Side-chain swaps in a minibinder against a Chloroflexota oxidoreductase

The target was a nitroreductase family deazaflavin-dependent oxidoreductase from Chloroflexota.

Target sequence: MTDEIGEQLAGWGIAVRIETRGRVSGRPVAVAVGFIEESDGSLLVAAGDPNAGWARNLEADPGCRVTVGDRSWDAVAEPLDGREAARAVTGLILRYGTPAERLGRGPAFRLHPAGDGEVESGHESGV

Starting binder sequence: SVEDFFSNGEMDTSPPSAALVLARFLKRNGKKPTDEQKEFLRKVLKDYDLSEEVRKEIEEVLQ

This is the structural model for those sequences.
Amino acid sequence: MTDEIGEQLAGWGIAVRIETRGRVSGRPVAVAVGFIEESDGSLLVAAGDPNAGWARNLEADPGCRVTVGDRSWDAVAEPLDGREAARAVTGLILRYGTPAERLGRGPAFRLHPAGDGEVESGHESGV
Amino acid sequence: SVEDFFSNGEMDTSPPSAALVLARFLKRNGKKPTDEQKEFLRKVLKDYDLSEEVRKEIEEVLQ
Repeated sequence: MTDEIGEQLAGWGIAVRIETRGRVSGRPVAVAVGFIEESDGSLLVAAGDPNAGWARNLEADPGCRVTVGDRSWDAVAEPLDGREAARAVTGLILRYGTPAERLGRGPAFRLHPAGDGEVESGHESGV
Repeated sequence: SVEDFFSNGEMDTSPPSAALVLARFLKRNGKKPTDEQKEFLRKVLKDYDLSEEVRKEIEEVLQ
């Protein structure tokens, strides 16, 4: 039930749905989080907790699938340095109204759209 | 999953918090709510005891 509202926010383009690979289970794990869209099409996201499962999964395997509204694409996560992380957290607080003490304690990422034809899941493709 | 959303540090997916986020998003982007979004906002206004400030923010986008 609580996933329904997160999915709804993602479907409305207000949140991003990030599907990560579980670092222990290997199974897909999806979350809906706030994001900032950059002019180059990348997304900025931040975890409020250094132990957030989706962030730990991205640290172990940076490939993910993202959905905003009716758009979905593959992306690769890049950890943000301190300056860029602070900018991302500030923007998220301003966009979503989250108290500052709830952000900035976990990692932040830039989710780069994967290039055309670049696919990490070569297992099914063979070669 | 709601807990994962809170761990992400950004969104409380309780209906009042989601309604406030939607209202602010629409206002900031200069967008009108869809019929589905209006229905959600009206339901939250009806079903929850909101602060005066939150209620006003939601009602503003329903005008």

All structures and binding effects described here were predicted by computation, and none was measured experimentally.

Round 1. Given alanine in place of Leu22, in the binder's first helix, the variant was expected to surpass the starting design in binding. Leucine had packed against target Trp12 and Ile14, whereas alanine only grazed Ile14. Binder Asn8 lost a backbone hydrogen bond, but binder Phe5, Phe6 and Glu10 gained packing on target Tyr96, Leu103 and Val31, respectively. The smaller side chain may have let the binder's loop settle differently. This variant became the baseline, the design on which further swaps were made.

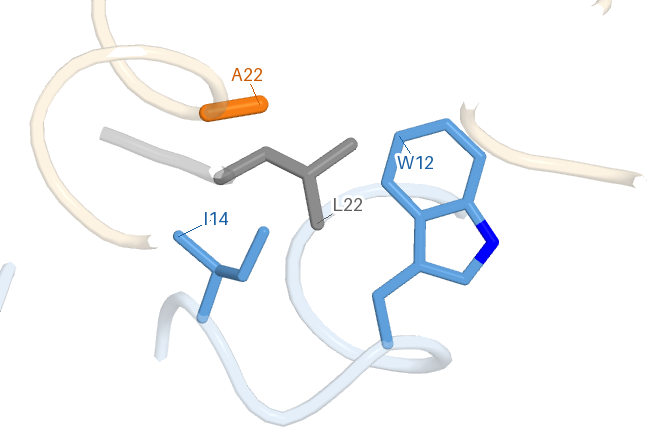
Alanine in place of Leu22 near target Trp12 and Ile14, with the old side chain gray, the new one orange and target residues blue. In every panel, a dashed line is a polar contact in that particular model; the text counts only contacts that most of the models share.

Round 2. When serine was introduced in place of Glu36, in the second helix, the prediction was looser binding. Glutamate had hydrogen-bonded to target Trp12 and packed against it. Serine, probably too short to do either, merely brushed target Gln8 and Trp12. The baseline stood.

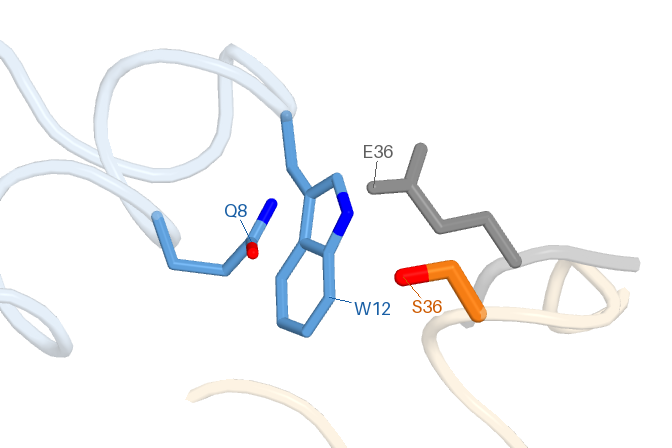
Serine in place of Glu36, with target Gln8 and Trp12.

Round 3. The variant with valine in place of loop residue Met11 was predicted to be about as good a binder as the baseline. Methionine had packed on target Leu9, Ala15, Ala32 and Val33 and shared a backbone hydrogen bond with Ala32. Valine held no consistent contact, and binder Thr13 also lost packing. The contacts did not explain why these losses were tolerated. The swap was not retained.

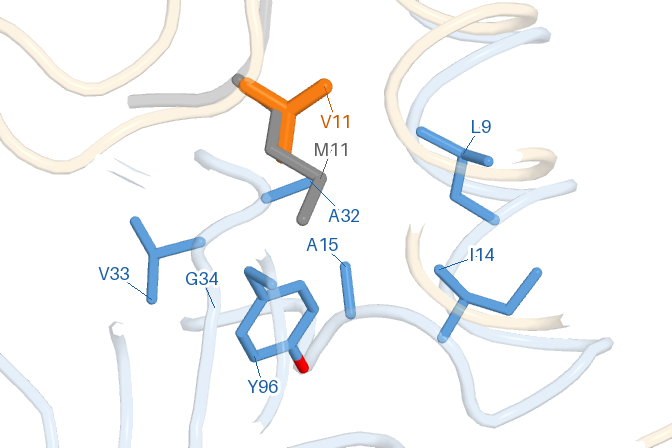
Valine in place of Met11, with target residues including Leu9, Ala15, Ala32 and Val33.

Round 4. With tyrosine in place of Phe40, in the second helix, the binder was expected to bind about as tightly. The ring still packed on target Trp12 and now also met Gln8. The pose shifted, and binder Ser7 gained a backbone hydrogen bond to target Gly48 while binder Phe6 left target Thr98 and Leu103. Gains and losses apparently balanced, and the baseline was unchanged.

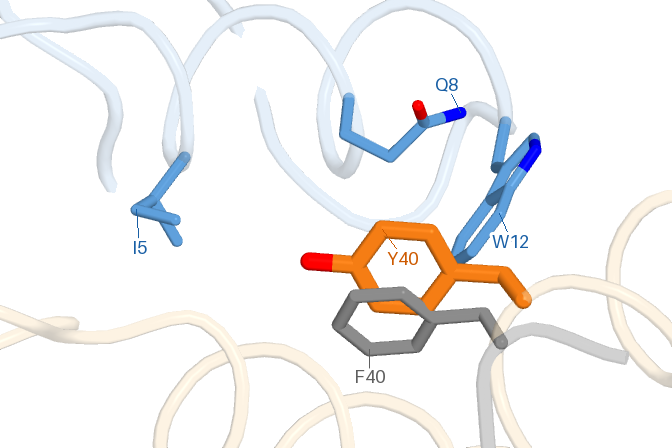
Tyrosine in place of Phe40, with target Ile5, Gln8 and Trp12.

Round 5. Given valine in place of Met11 together with isoleucine in place of first-helix Arg28, the variant was expected to outperform the baseline. This time valine kept methionine's backbone hydrogen bond and all its packing partners except target Ala15. Arginine had hydrogen-bonded to the backbone of target Leu94 and packed on Tyr96 and Gly97, while isoleucine offered a hydrophobic surface to Arg95 and Tyr96. Since valine alone had been neutral, the gain probably came from isoleucine or from the pairing. Both swaps entered the baseline.

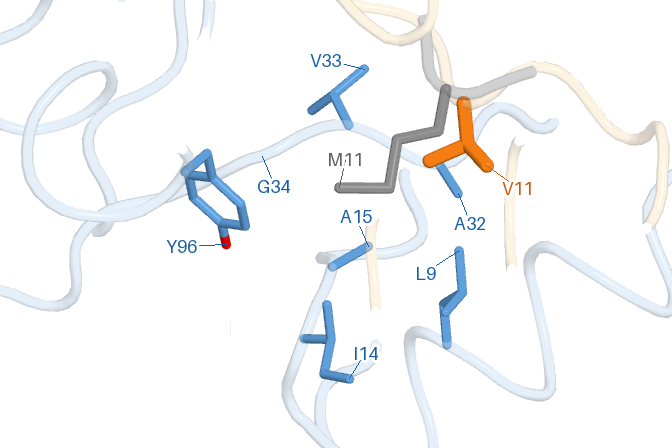
Valine in place of Met11, one of the two swaps, with target residues including Leu9, Ala32 and Val33.

Round 6. Introducing histidine in place of loop residue Gly9 gave weaker predicted binding. Glycine had lightly touched target Ala32 to Gly34, Ala46 to Gly48, and Trp54. Histidine packed instead on target Val31 and Val33, and binder Asn8 and Glu10 lost their hold on Trp54. The site seemed to lack room for a ring unless the loop moved. Glycine stayed.

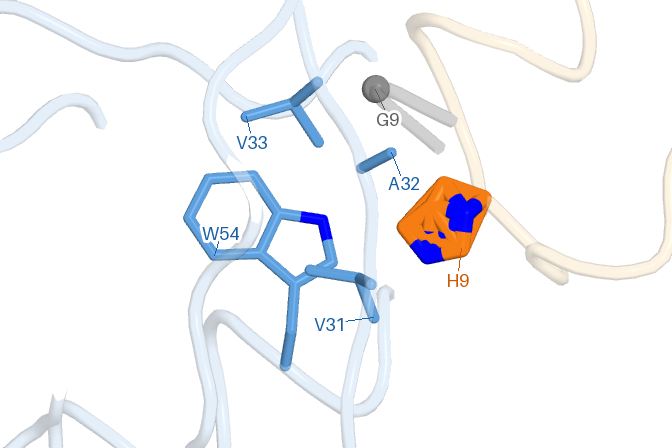
Histidine in place of Gly9, with target Val31, Ala32, Val33 and Trp54 and the old binder overlaid on the new pose.

Round 7. The variant with leucine in place of Val21, in the first helix, was predicted to be a better binder than the baseline. Valine had only skimmed target Ile14, whereas the longer leucine packed on Tyr96. Binder Ile28 gave up its contact with that ring, and binder Arg24 gained a hydrogen bond to the backbone of target Gly97. The extra hydrophobic reach plausibly helped, and the swap was carried forward.

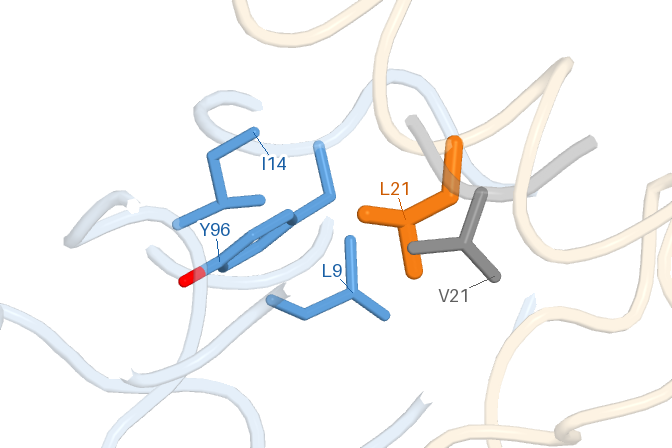
Leucine in place of Val21, with target Leu9, Ile14 and Tyr96.

Round 8. With tryptophan in place of Glu36, the binder was expected to bind roughly as tightly. Glutamate's hydrogen bond and packing with target Trp12 gave way to a glancing contact, while binder Phe5 and Phe6 moved from target Thr98 toward Pro99. The hydrogen bond thus appeared dispensable, although the contacts did not show why tryptophan fared better than serine. Glutamate was retained.

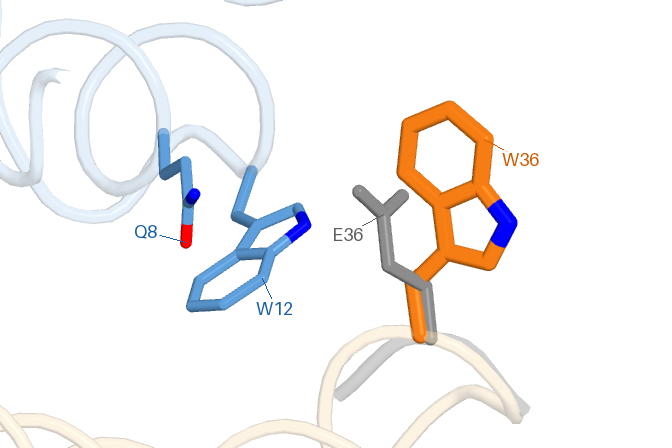
Tryptophan in place of Glu36, with target Gln8 and Trp12.

Round 9. Given phenylalanine in place of Gly9, the variant was expected to fall far short of the baseline. Glycine's backbone hydrogen bond with target Ala47 was replaced by one with Gly34, and the ring packed on Ala46, Gly48, Leu92 and Leu103. Binder Phe5, Phe6 and Asn8 each lost a contact, including that of Phe6 with target Leu103. As with histidine, bulk here appeared to displace the neighbors. The swap was dropped.

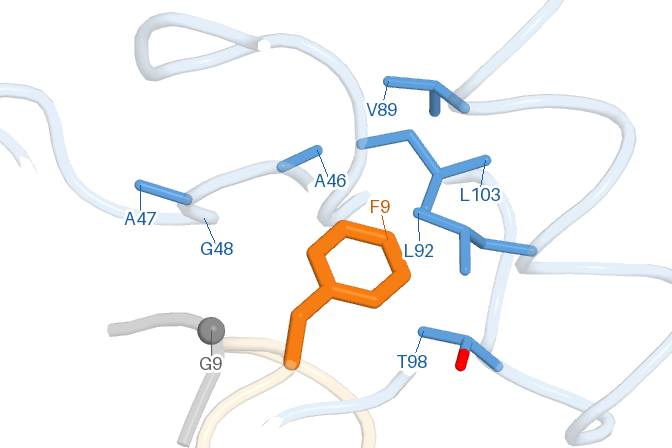
Phenylalanine in place of Gly9, with target residues including Ala46, Gly48, Leu92 and Leu103.

Round 10. When phenylalanine was introduced in place of loop residue Asn8, along with glycine in place of first-helix Pro15, much looser binding was predicted. Asparagine had packed on target Asp49 and Ala52 and made a backbone hydrogen bond to Trp54, but phenylalanine lay on Ala32 and Val33 instead. Glycine kept little of proline's packing on target Ile5. Either swap could have been responsible, and neither was kept.

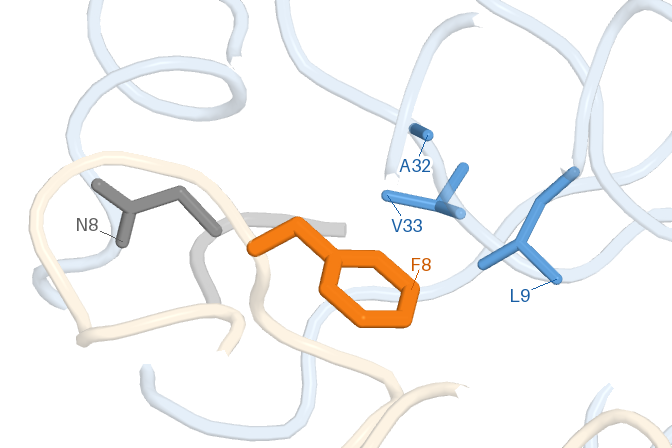
Phenylalanine in place of Asn8, with target Leu9, Ala32 and Val33 and the old binder overlaid on the new pose.

Round 11. The variant with isoleucine in place of Phe40 was predicted to be a much worse binder than the baseline. Isoleucine packed on target Ile5 and Gln8 but abandoned Trp12, against which both phenylalanine and tyrosine had rested. This suggested that the target's indole was better matched by a flat aromatic ring than by a branched chain. Phenylalanine remained.

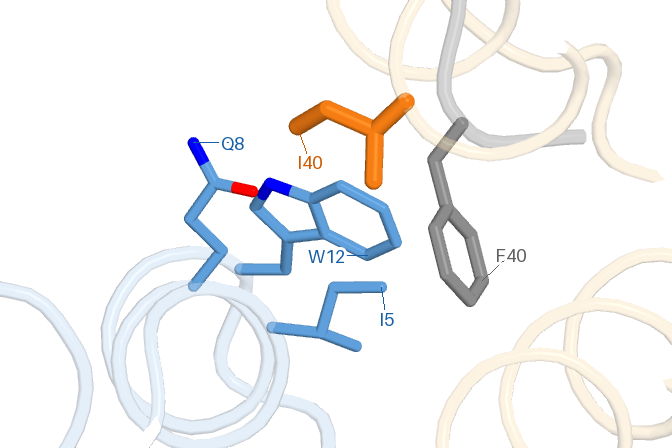
Isoleucine in place of Phe40, with target Ile5, Gln8 and Trp12.

Round 12. With tyrosine in place of loop residue Phe6, the binder was expected to bind less tightly. The ring kept target Tyr96 and Thr98 but lost Gly34 and Leu103, and binder Asn8 and Glu10 parted from target Trp54. The added hydroxyl may have fitted poorly in this largely nonpolar site. The baseline stood.

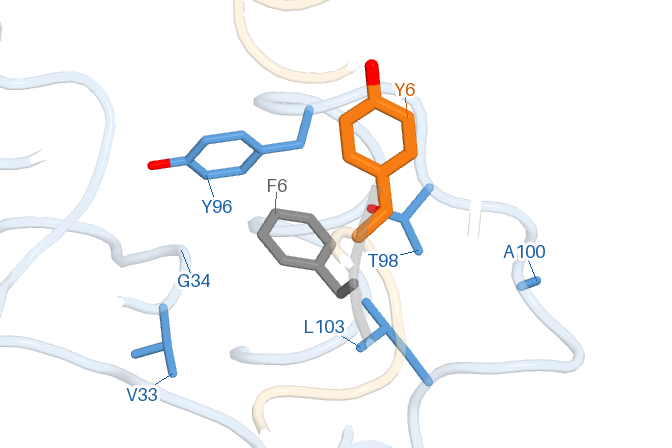
Tyrosine in place of Phe6, with target residues including Gly34, Tyr96, Thr98 and Leu103.

Round 13. Given tyrosine in place of Phe25, in the first helix, the variant was expected to roughly equal the baseline. Both rings packed on target Ile14, Arg95 and Tyr96, so the hydroxyl appeared to be accommodated without adding anything. The swap was not adopted.

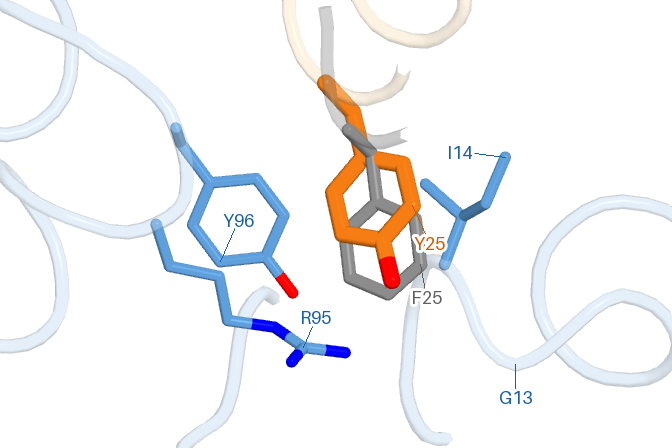
Tyrosine in place of Phe25, with target Gly13, Ile14, Arg95 and Tyr96.

Round 14. Introducing aspartate in place of loop residue Glu3 loosened the predicted binding. Glutamate had packed on target Pro99 and made a backbone hydrogen bond to Thr98. The shorter aspartate traded these for a salt bridge with target Arg102, while binder Phe5, Thr13 and Leu21 lost packing. The new charge pair apparently did not cover those losses, and glutamate stayed.

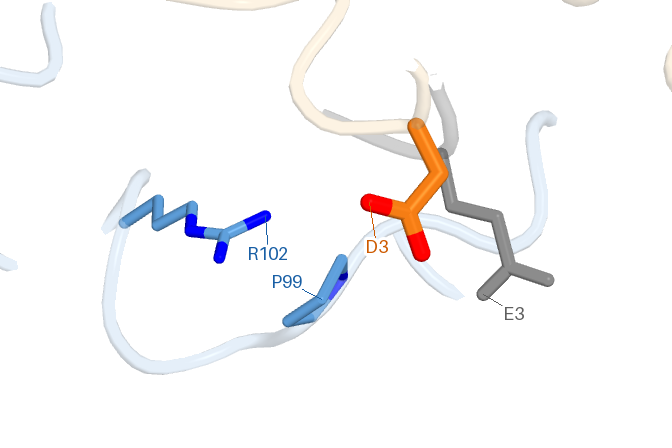
Aspartate in place of Glu3, with target Pro99 and Arg102.

Round 15. The variant with histidine in place of Phe25 was predicted to be a worse binder than the baseline. Histidine kept target Ile14 but lost Arg95 and Tyr96, and binder Arg24 lost its hydrogen bond to target Gly97. The smaller, more polar ring seemed unable to span the patch that phenylalanine and tyrosine had covered. The baseline was unchanged.

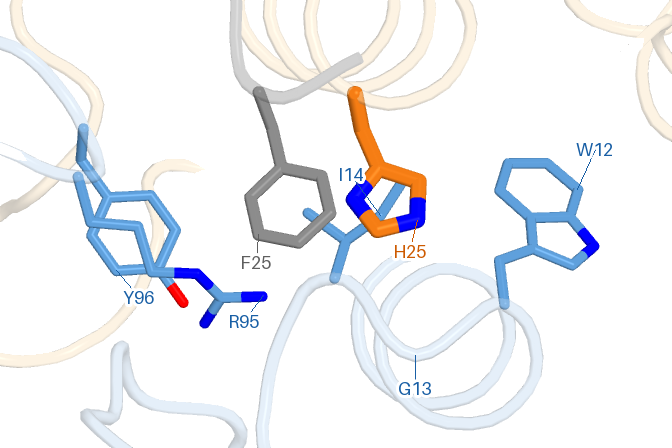
Histidine in place of Phe25, with target residues including Ile14, Arg95 and Tyr96.

Round 16. With tyrosine in place of loop residue Phe5, the binder was expected to bind more tightly. Phenylalanine had packed on target Tyr96 and Thr98, whereas tyrosine hydrogen-bonded to the Tyr96 backbone and packed on Pro99. Binder Asp4 and Phe6 gained packing on target Arg102, although binder Asn8 lost target Ala52 and Trp54. The new hydrogen bond, presumably through the hydroxyl, may have anchored the loop. The swap was kept.

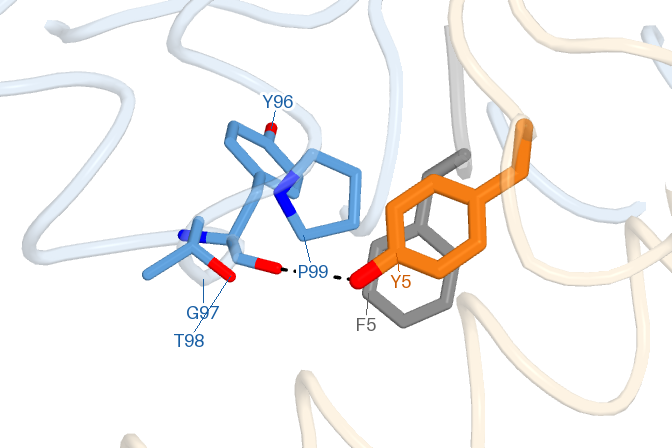
Tyrosine in place of Phe5, with target Tyr96, Gly97, Thr98 and Pro99.

The round 16 variant was the best overall, carrying Tyr5, Val11, Leu21, Ala22 and Ile28. It was predicted to bind far better than the starting design, and its interface was modelled with confidence.

Final binder sequence: SVEDYFSNGEVDTSPPSAALLAARFLKINGKKPTDEQKEFLRKVLKDYDLSEEVRKEIEEVLQ

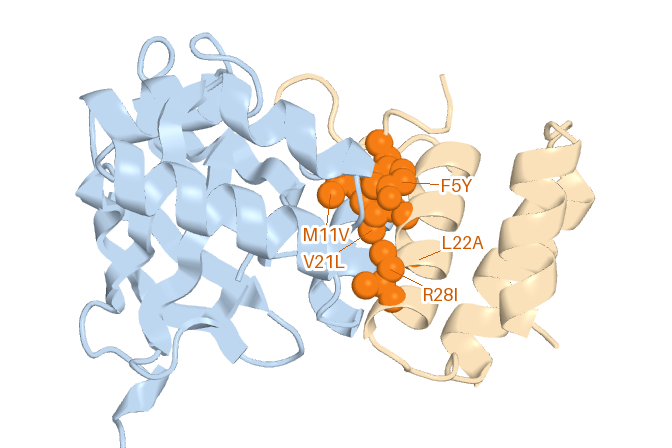
The final complex, with the target pale blue, the binder pale orange and side chains that differ from the start as orange spheres.

The predictions favored a binder whose loop lay closely along the target. Binder Tyr5 hydrogen-bonded to the backbone of target Tyr96, Phe6 packed among target Gly34, Tyr96 and Leu103, and Asp4 paired with target Arg102. Position 9 suited glycine, and position 11 accepted valine or methionine beside target Ala32 and Val33. In the first helix, the predictions favored phenylalanine or tyrosine at 25 against target Ile14, Arg95 and Tyr96, a small residue at 22, and aliphatic chains at 21 and probably 28, although Leu21 was not among the final contacts. In the second helix, target Trp12 was best served by an aromatic ring at 40, with glutamate adequate at 36. The predictions disfavored rings at 9, tyrosine at 6, histidine at 25, isoleucine at 40, shortened side chains at 3 and 36, and the combination of Phe8 with Gly15.